# Reshaping an antibody interface against a DUF2513 protein

The starting design was an antibody Fv modelled against a DUF2513 domain-containing protein from Negativicutes, with both antibody chains resting on a largely helical surface. Every structure and binding effect described here was computed, not measured.

Target sequence: MKLDYDLIRSLLLMVEEDTDGYINLSVEYFCDKLRTRNHIQIRYHLKYLLDSHFIEGTYTRDAIMDITPLGRNYLDHIRNDTIWNKTKKKLQPLGTVPLTVISQVAASCISSKLGL

Starting design: VH: QVQLQQSDAELVKPGASVKISCKASGYNVTHSPMHWAKQKPEQGLEWIGYILYKDSSTKYNEKFKGKATLTADKSSSTAYMQLNSLTSEDSAVYFCKRTQSDHWGQGTTLTVSS VL: DIQMTQSPASLSVSVGETVTITCRASENIDNQLAWYQQKQGKSPQLLVYAASHLEDGVPSRFSGSGSGTQYSLKINSLQSEDFGSYYCQHKWSTPYTFGGGTRLEIK

Predicted starting complex, target first:
């Protein structure tokens, strides 16, 4: 399945807001909050984030437990709506890119906004 | 320890309503759905639906829409299932169940007798 | 809705035998399948989650396998405490339907 970078951002924001390493989130929680998304897409992206170590938990137990330092570092580049929209616009001609490239482009957008 | 304690068996007349409770203890209920199931000997187990405690959002098996109403009280960690317009087909054992682990309530036997 | 076809409906066997129970889903459920054991008059108890993962405290003579639409529960060297009913349930998409059950009886 092709990665949806808007969905990845939404999932990371939700995990950061509603976990502290001790509270488990199930797939039903994400589906209820993201009603316009298909559960297959949500499950795929949760597995991707677990496998990339952006979030912690146990997929087979349906338990998402926390955002990792790696996931938080990525989210911190793209959490601002203005920065995120500029980042997506700059990346649109390239299609699919690694998340590290997304965060690098977002860092450039942040620096430009600050006049650095 | 996670425990799910259901309300006692009910004997009711056709056309009545009943409200079955399921009190959870030993975990944070807020983000965990509570599921409900019906069991009759000839039909086995049927999934009714779930409720999330945080905002009382629900999902129902279409077969039980209009029959069952799921509610929850986050402050008491108690989920409820109301069954309306009871008939003999509603006579069964009803279970609550937590999603994230193997914890079932003990079951509540409902008998609808004319 | 996803239909779960469980077989056999009943089975009469002796202690020490090996038993296999199957569930077929009407569409791919991506290993989102649980197996339960239920003793008469008791609540169901989880044996296997995510098709192949054994629940803590469940004896190693139980095992789950399968993928896609085809799943199995195997009981090696059946013990007297294993008699009862067995159910599969998928947890892929709502409604989370159950198989019809398998009644395992002592011969």
């Amino acid at each position: 399945m092709k990665l949806d970078y808007d969905l990845i951002r939404s999932l990371l924001l939700m995990v950061e807001e509603d976990t502290d390493g001790y509270i488990n989130l199930s797939v039903e929680y994400f589906c209820d909050k993201l009603r316009t998304r298909n559960h297959i897409q949500i499950r795929y992206h949760l597995k991707y984030l677990l496998d990339s170590h952006f979030i912690e938990g146990t997929y087979t137990r349906d338990a998402i437990m926390d955002i990792t330092p790696l996931g938080r570092n990525y989210l911190d580049h793209i959490r601002n709506d203005t920065i995120w929209n500029k980042t997506k616009k700059k990346l649109q001609p390239l299609g699919t890119v690694p998340l590290t490239v997304i965060s690098q482009v977002a860092a450039s957008c942040i620096s430009s906004k600050l006049g650095l | 320890q996670v425990q799910l304690q259901q309300s006692d068996a009910e004997l009711v007349k056709p056309g009545a309503s009943v409200k079955i409770s399921c009190k959870a203890s030993g975990y944070n209920v807020t983000h965990s759905p509570m599921h409900w199931a019906k069991q009759k000997p000839e039909q086995g187990l049927e999934w009714i639906g779930y409720i999330l405690y945080k905002d009382s959002s629900t999902k129902y098996n279409e077969k039980f829409k209009g029959k069952a109403t799921l509610t929850a009280d986050k402050s008491s960690s108690t989920a409820y299932m109301q069954l309306n317009s009871l008939t003999s087909e509603d006579s069964a054992v009803y279970f609550c169940k937590r999603t994230q682990s193997d914890h079932w309530g003990q079951g509540t036997t409902l008998t609808v007798s004319s | 809705d996803i239909q779960m076809t469980q077989s056999p409906a009943s089975l009469s066997v002796s202690v020490g035998e090996t038993v296999t129970i199957t569930c077929r889903a009407s569409e791919n459920i991506d290993n989102q399948l649980a197996w339960y054991q239920q003793k008469q008059g008791k609540s169901p108890q989880l044996l296997v989650y995510a098709a192949s993962h054994l629940e803590d405290g469940v004896p190693s003579r139980f095992s789950g396998s399968g993928s896609g639409t085809q799943y199995s529960l195997k009981i090696n060297s059946l013990q007297s405490e294993d008699f009862g009913s067995y159910y599969c349930q998928h947890k892929w998409s709502t409604p989370y339907t159950f198989g019809g059950g398998t009644r395992l009886e002592i011969k």

Residues are numbered sequentially along each chain, not by an antibody scheme. Heavy-chain His31 lay against target Asp18, Ile23, Leu25 and Tyr29, while heavy-chain Pro33 and CDR-H2 met the target helix bearing Glu28, Asp32 and Lys33. Light-chain Trp92 covered target His39, Ile40 and Arg43, and light-chain Tyr49, a framework residue, rested on target Thr60 and Arg61. Each new design was built from, and compared with, the best so far: the incumbent.

## Heavy-chain T99S and light-chain W92Y

This design was predicted to bind far worse and could not be placed reliably. Heavy-chain Thr99 had only grazed the target, whereas light-chain Trp92 had packed broadly, making the smaller ring the likelier, though unproven, cause.

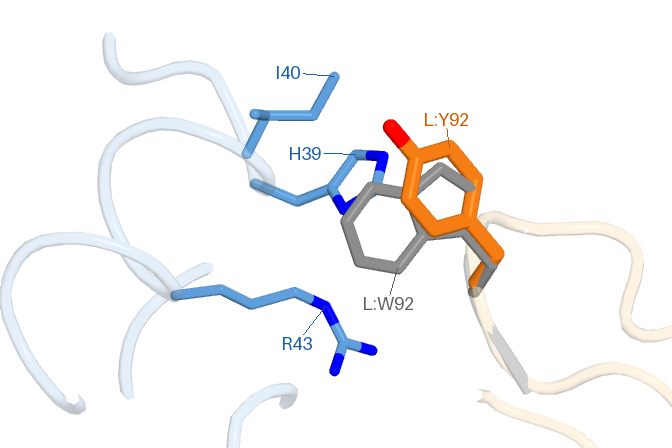
Light-chain W92Y is overlaid on the earlier pose, with the old side chain gray, the new one orange, and target His39, Ile40 and Arg43 blue. In every panel, a dashed line is a polar contact in that particular model; the text goes by what most predictions agree on, which may be fewer bonds.

## Light-chain Q32Y and D56F

Predicted binding was worse. Light-chain Tyr32 preserved glutamine's hydrogen bond and packing with target Arg43. However, light-chain Phe56 found no steady contact where aspartate had brushed target Arg61, and light-chain Tyr49 lost its hydrogen bond to that arginine.

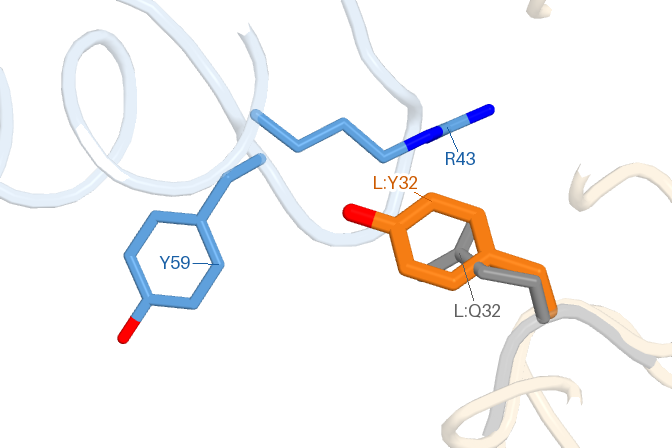
Light-chain Q32Y is shown beside target Arg43 and Tyr59.

## Heavy-chain S57F and light-chain Y49S

The pair was predicted to bind far worse, with no dependable pose. It removed both the serine hydroxyl that bonded to target Asp32 and the tyrosine that covered target Thr60 and Arg61. Either loss could have mattered.

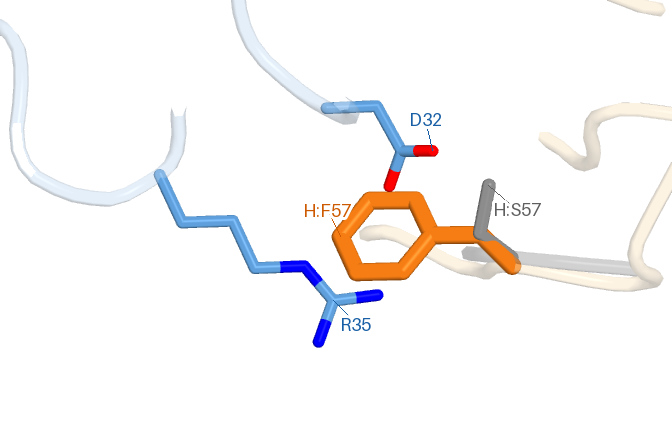
Heavy-chain S57F is overlaid on the earlier pose near target Asp32 and Arg35.

## Heavy-chain L52F and light-chain Y49I

This design was predicted to bind better and became the incumbent. Heavy-chain Leu52 had packed only against target Asp32, but phenylalanine also reached Glu28 and Tyr29. Heavy-chain His31, His35 and Ser57 gained hydrogen bonds to target Asp18, Glu28 and Arg35, respectively.

Light-chain Ile49 retained only the packing against target Arg61, and salt bridges to target Asp18 and Arg61 disappeared. Broader coverage of the helix plausibly outweighed these losses.

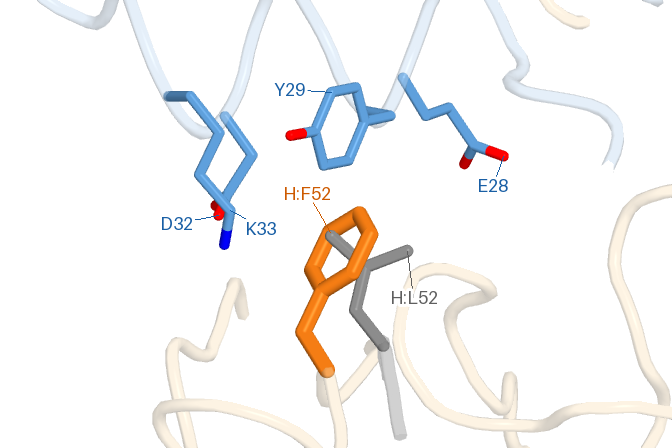
Heavy-chain L52F is shown with target Glu28, Tyr29, Asp32 and Lys33.

## Light-chain K91M and Y96G

Binding was predicted to be far worse, and no reliable pose emerged. Light-chain Lys91 had bonded to target Arg43 through its backbone, which methionine could also do. Glycine could not replace the light-chain Tyr96 side chain, which had engaged target Glu28 in the starting design, so it seemed the likelier culprit.

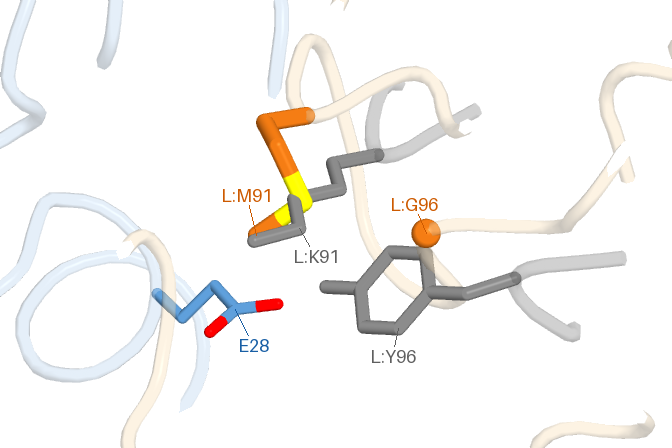
Light-chain K91M and Y96G appear with target Glu28.

## Heavy-chain F52L and D55P

These substitutions worsened predicted binding. Heavy-chain Leu52 no longer reached target Glu28, and heavy-chain Pro55 traded a salt bridge to target Lys33 for packing along the helix. Although heavy-chain Lys54 recovered its salt bridge, hydrogen bonds to target Asp18, Glu28 and Arg35 were lost.

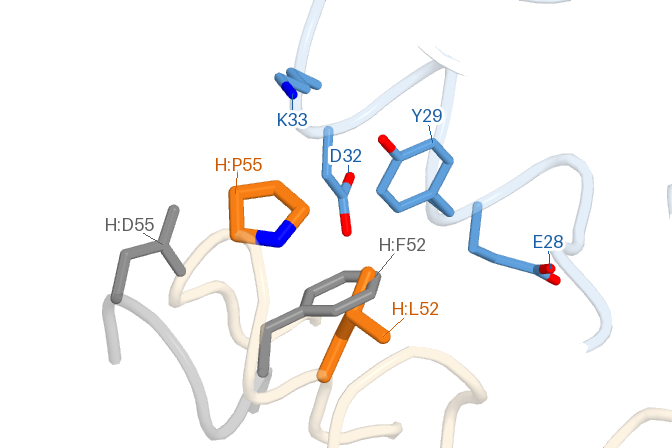
Heavy-chain F52L and D55P appear beside target Glu28, Tyr29, Asp32 and Lys33.

## Heavy-chain N28Y and H35Y

The design was predicted to bind worse. Heavy-chain Tyr28 turned a glancing contact with target Ile23 into packing, but heavy-chain Tyr35 lost histidine's hydrogen bond to target Glu28. Bonds to target Asp18, Asp32 and Arg35 also went, apparently costing more than the hydrophobic contact returned.

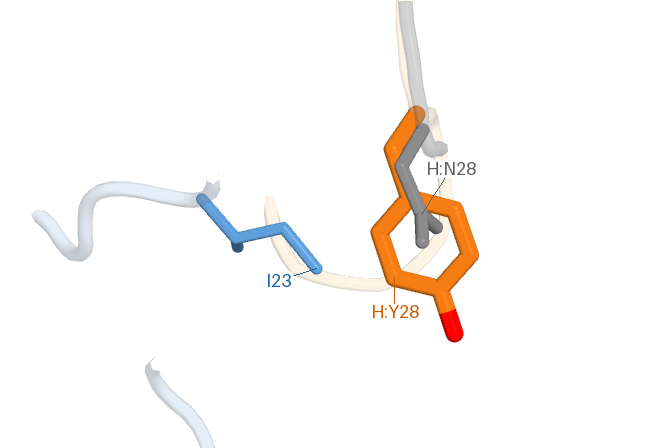
Heavy-chain N28Y is shown next to target Ile23.

## Heavy-chain F52L and light-chain S93V

Predicted binding became far worse. Heavy-chain Leu52 kept target Asp32 but gave up Glu28 and Tyr29, and nearby hydrogen bonds disappeared. Light-chain Val93 touched target His39 just as serine had, which pointed to reduced helix coverage as the problem.

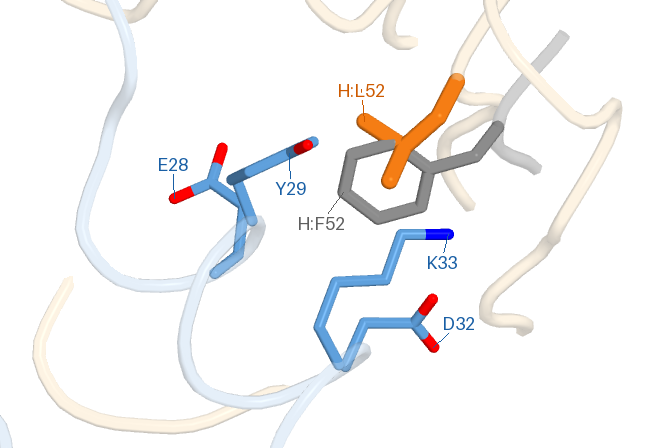
Heavy-chain F52L appears with target Glu28, Tyr29, Asp32 and Lys33.

## Heavy-chain F52Y and D55G

This combination was also predicted to bind far worse. Heavy-chain Tyr52 held target Glu28 and Tyr29 but not Asp32, while heavy-chain Gly55 surrendered the salt bridge to target Lys33 and may have loosened the loop. Heavy-chain His31 also lost its hold on target Asp18 and Leu25.

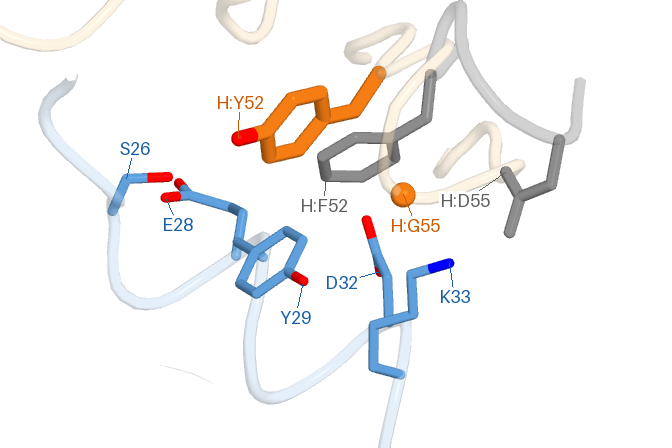
Heavy-chain F52Y and D55G are shown with target Ser26, Glu28, Tyr29, Asp32 and Lys33.

## Heavy-chain P33F and light-chain I49Y

Better predicted binding made this design the incumbent. Heavy-chain Pro33 had by then only skimmed target Glu28, whereas phenylalanine spread across Glu28, Tyr29 and Asp32. A flat ring can rest against both an aromatic neighbor and the carbon stems of acidic side chains. Heavy-chain Phe52 now lay against target Tyr29 and Lys33.

Restoring light-chain Tyr49 recovered packing against target Thr60 and the hydrogen bond to target Arg61, and the light-chain Glu55 salt bridge returned. Both substitutions may therefore have contributed.

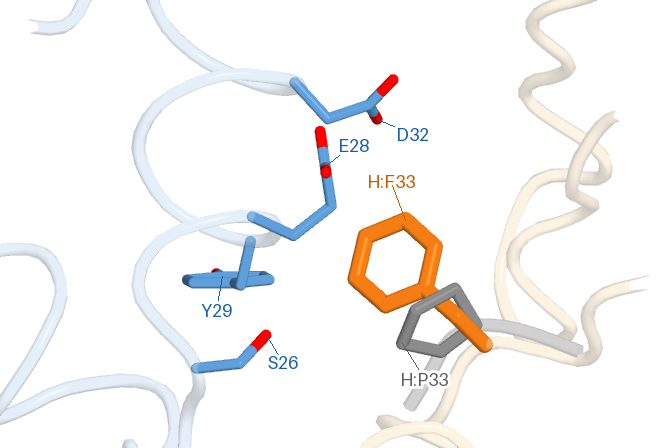
Heavy-chain P33F is shown beside target Ser26, Glu28, Tyr29 and Asp32.

## Heavy-chain F33V and light-chain S93V

The design was predicted to bind far worse. Heavy-chain Val33 scarcely reached target Glu28, and hydrogen bonds to target Asp32 and Arg35 vanished. Light-chain Val93 maintained the contact with target His39, suggesting that the shortened heavy-chain residue was responsible.

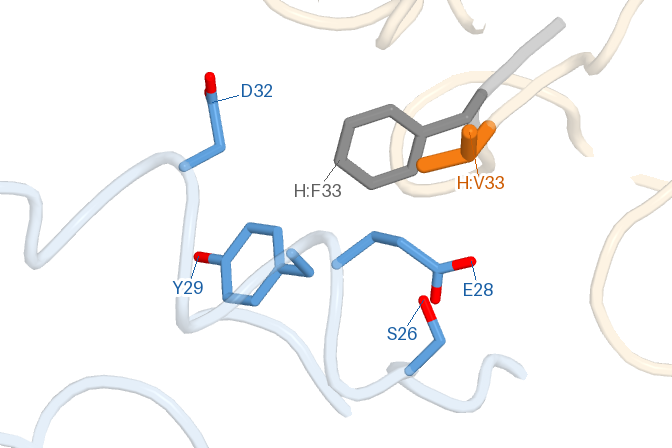
Heavy-chain F33V appears with target Ser26, Glu28, Tyr29 and Asp32.

## Heavy-chain T58K and light-chain W92S

Here the prediction was for worse binding. Heavy-chain Lys58 preserved the backbone hydrogen bond to target Arg35. Light-chain Ser92 kept a backbone bond to target His39 but lost the one to Arg43 and all of tryptophan's packing, probably because it was too small to cover that patch.

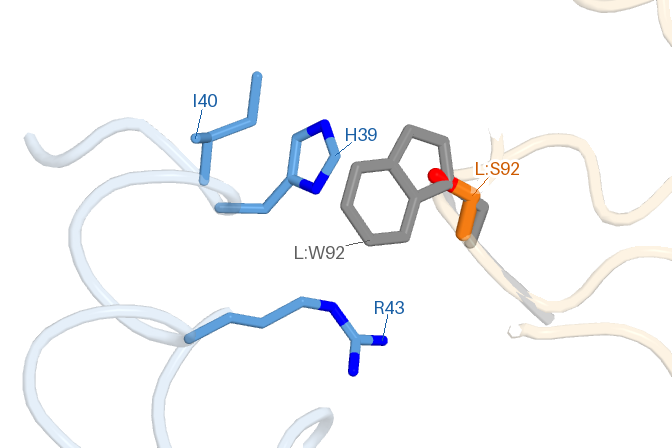
Light-chain W92S is shown with target His39, Ile40 and Arg43.

## Heavy-chain F33L and Q100G

This pair was predicted to bind worse, and the pose shifted. Heavy-chain Leu33 met target Leu25 and Tyr29, leaving Glu28 and Asp32. Heavy-chain Gln100 had packed against target Ser26 and bonded to the target backbone at Asn24, Leu25 and Asp62, contacts that glycine had no side chain to make.

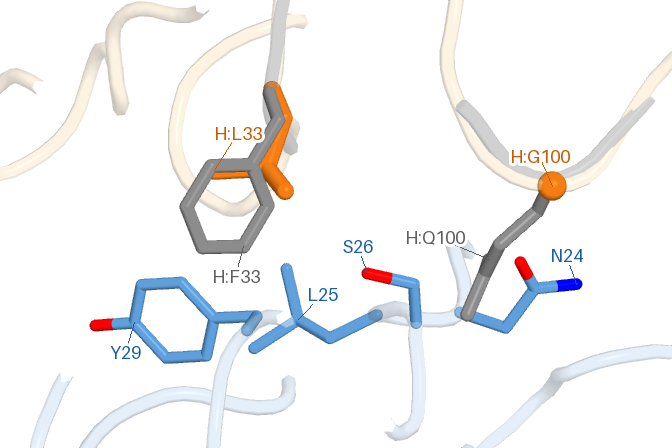
Heavy-chain F33L and Q100G appear near target Asn24, Leu25, Ser26 and Tyr29, with the old binder overlaid on the new pose.

## Heavy-chain D55Q and light-chain Q32V

Far worse binding was predicted. Heavy-chain Gln55 removed a like-charge encounter with target Asp32, but also the salt bridge to target Lys33. Light-chain Val32 still touched target Arg43 without glutamine's hydrogen bond, so each chain lost a polar interaction.

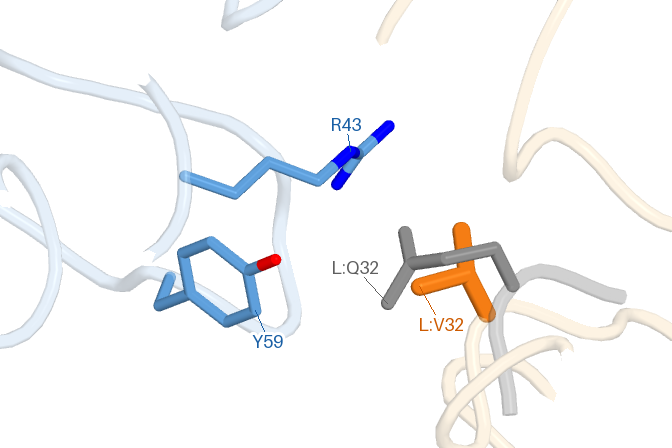
Light-chain Q32V is shown beside target Arg43 and Tyr59.

## Heavy-chain F52L and light-chain S93V

This time the pair was predicted to bind better, and both substitutions were carried forward. Heavy-chain Leu52 released target Lys33 but kept Tyr29, which gained a hydrogen bond from heavy-chain Lys54. Heavy-chain His31 regained packing against target Leu25 and Tyr29, while light-chain Val93 stayed on target His39.

The same pair had fared far worse alongside heavy-chain Pro33 and light-chain Ile49. With heavy-chain Phe33 now covering the helix, a second ring may have been redundant or crowding. A rejected substitution can deserve another look once its neighbors change.

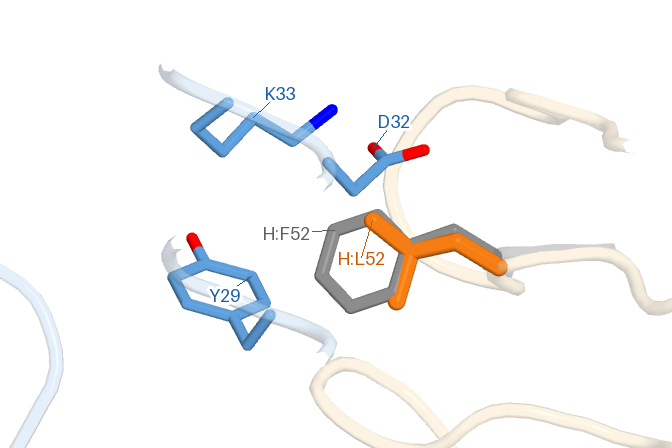
Heavy-chain F52L appears with target Tyr29, Asp32 and Lys33.

## Heavy-chain Y50I and light-chain Y49F

Predicted binding was about the same, so the incumbent stayed. Both positions kept their packing, but heavy-chain Ile50 lost hydrogen bonds to target Glu28 and Asp32, and light-chain Phe49 lost the bond to target Arg61. A new salt bridge from heavy-chain Lys59 to target Glu28 may have compensated.

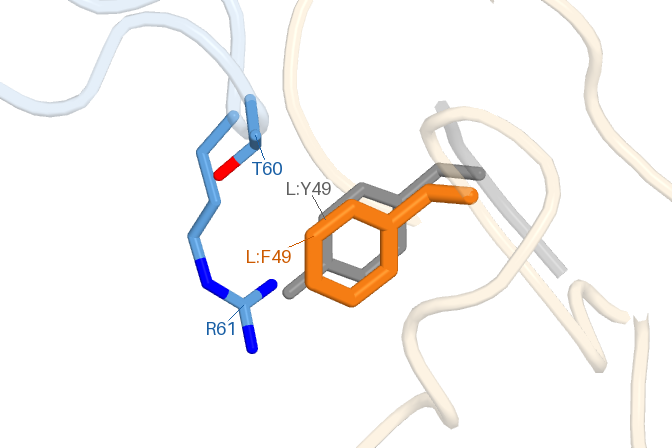
Light-chain Y49F is shown with target Thr60 and Arg61.

## Heavy-chain F33W and K59L

This design was predicted to bind far worse. Heavy-chain Trp33 contacted target Glu28 and Asp32 but missed Tyr29, and heavy-chain Tyr50 lost its bond to target Asp32, suggesting that the larger ring fitted poorly. Heavy-chain Leu59 gave up a faint contact with target Arg35, and the missing positive charge may also have mattered.

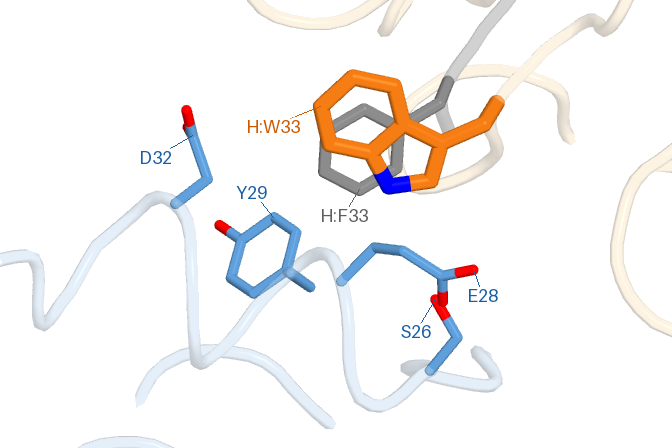
Heavy-chain F33W appears beside target Ser26, Glu28, Tyr29 and Asp32.

## Light-chain H53S and V93T

Predicted binding was essentially unchanged, and neither substitution was kept. Light-chain Ser53 lost histidine's packing against target Thr60, apparently a dispensable contact. Light-chain Thr93, similar in shape to valine, still rested on target His39.

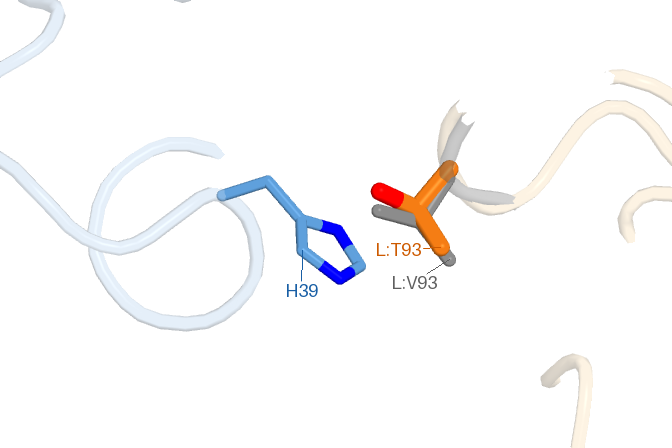
Light-chain V93T is shown next to target His39.

## The final design: heavy-chain P33F and light-chain S93V

The best design was predicted to bind far better than the start, with a confidently modelled interface. Heavy-chain Leu52 and light-chain Tyr49 had both been restored, leaving heavy-chain P33F and light-chain S93V as the only net substitutions.

Final design: VH: QVQLQQSDAELVKPGASVKISCKASGYNVTHSFMHWAKQKPEQGLEWIGYILYKDSSTKYNEKFKGKATLTADKSSSTAYMQLNSLTSEDSAVYFCKRTQSDHWGQGTTLTVSS VL: DIQMTQSPASLSVSVGETVTITCRASENIDNQLAWYQQKQGKSPQLLVYAASHLEDGVPSRFSGSGSGTQYSLKINSLQSEDFGSYYCQHKWVTPYTFGGGTRLEIK

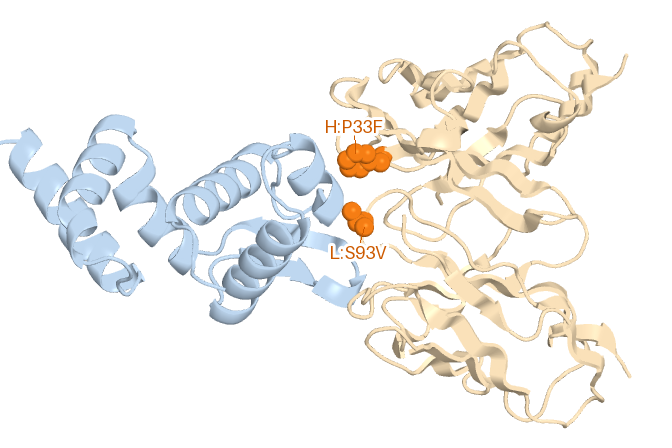
The whole final complex shows the target in pale blue and the binder in pale orange, with side chains that differ from the start as orange spheres.

## What this target wants from a binder

The predictions favored a phenylalanine across target Glu28, Tyr29 and Asp32, best supplied by heavy-chain position 33 with leucine at heavy-chain 52. Designs replacing heavy-chain Phe33 with valine, leucine or tryptophan fell behind. Around that ring, they favored keeping heavy-chain Asp55 paired with target Lys33, heavy-chain Ser57 bonded to target Asp32 and Arg35, and heavy-chain Gln100 reaching the target backbone.

They also favored light-chain Trp92 over target His39, Ile40 and Arg43, with hydrogen bonds from light-chain Gln32 to target Arg43 and light-chain Tyr96 to target Glu28. An aromatic ring at light-chain 49 suited target Thr60 and Arg61, and light-chain 93 accepted valine or threonine, although contacts did not explain any advantage over serine.

The changes to avoid were shrinking the aromatic anchors without replacing their coverage, and giving up polar contacts for peripheral packing. Because substitutions came in pairs, each single-position preference remains an inference.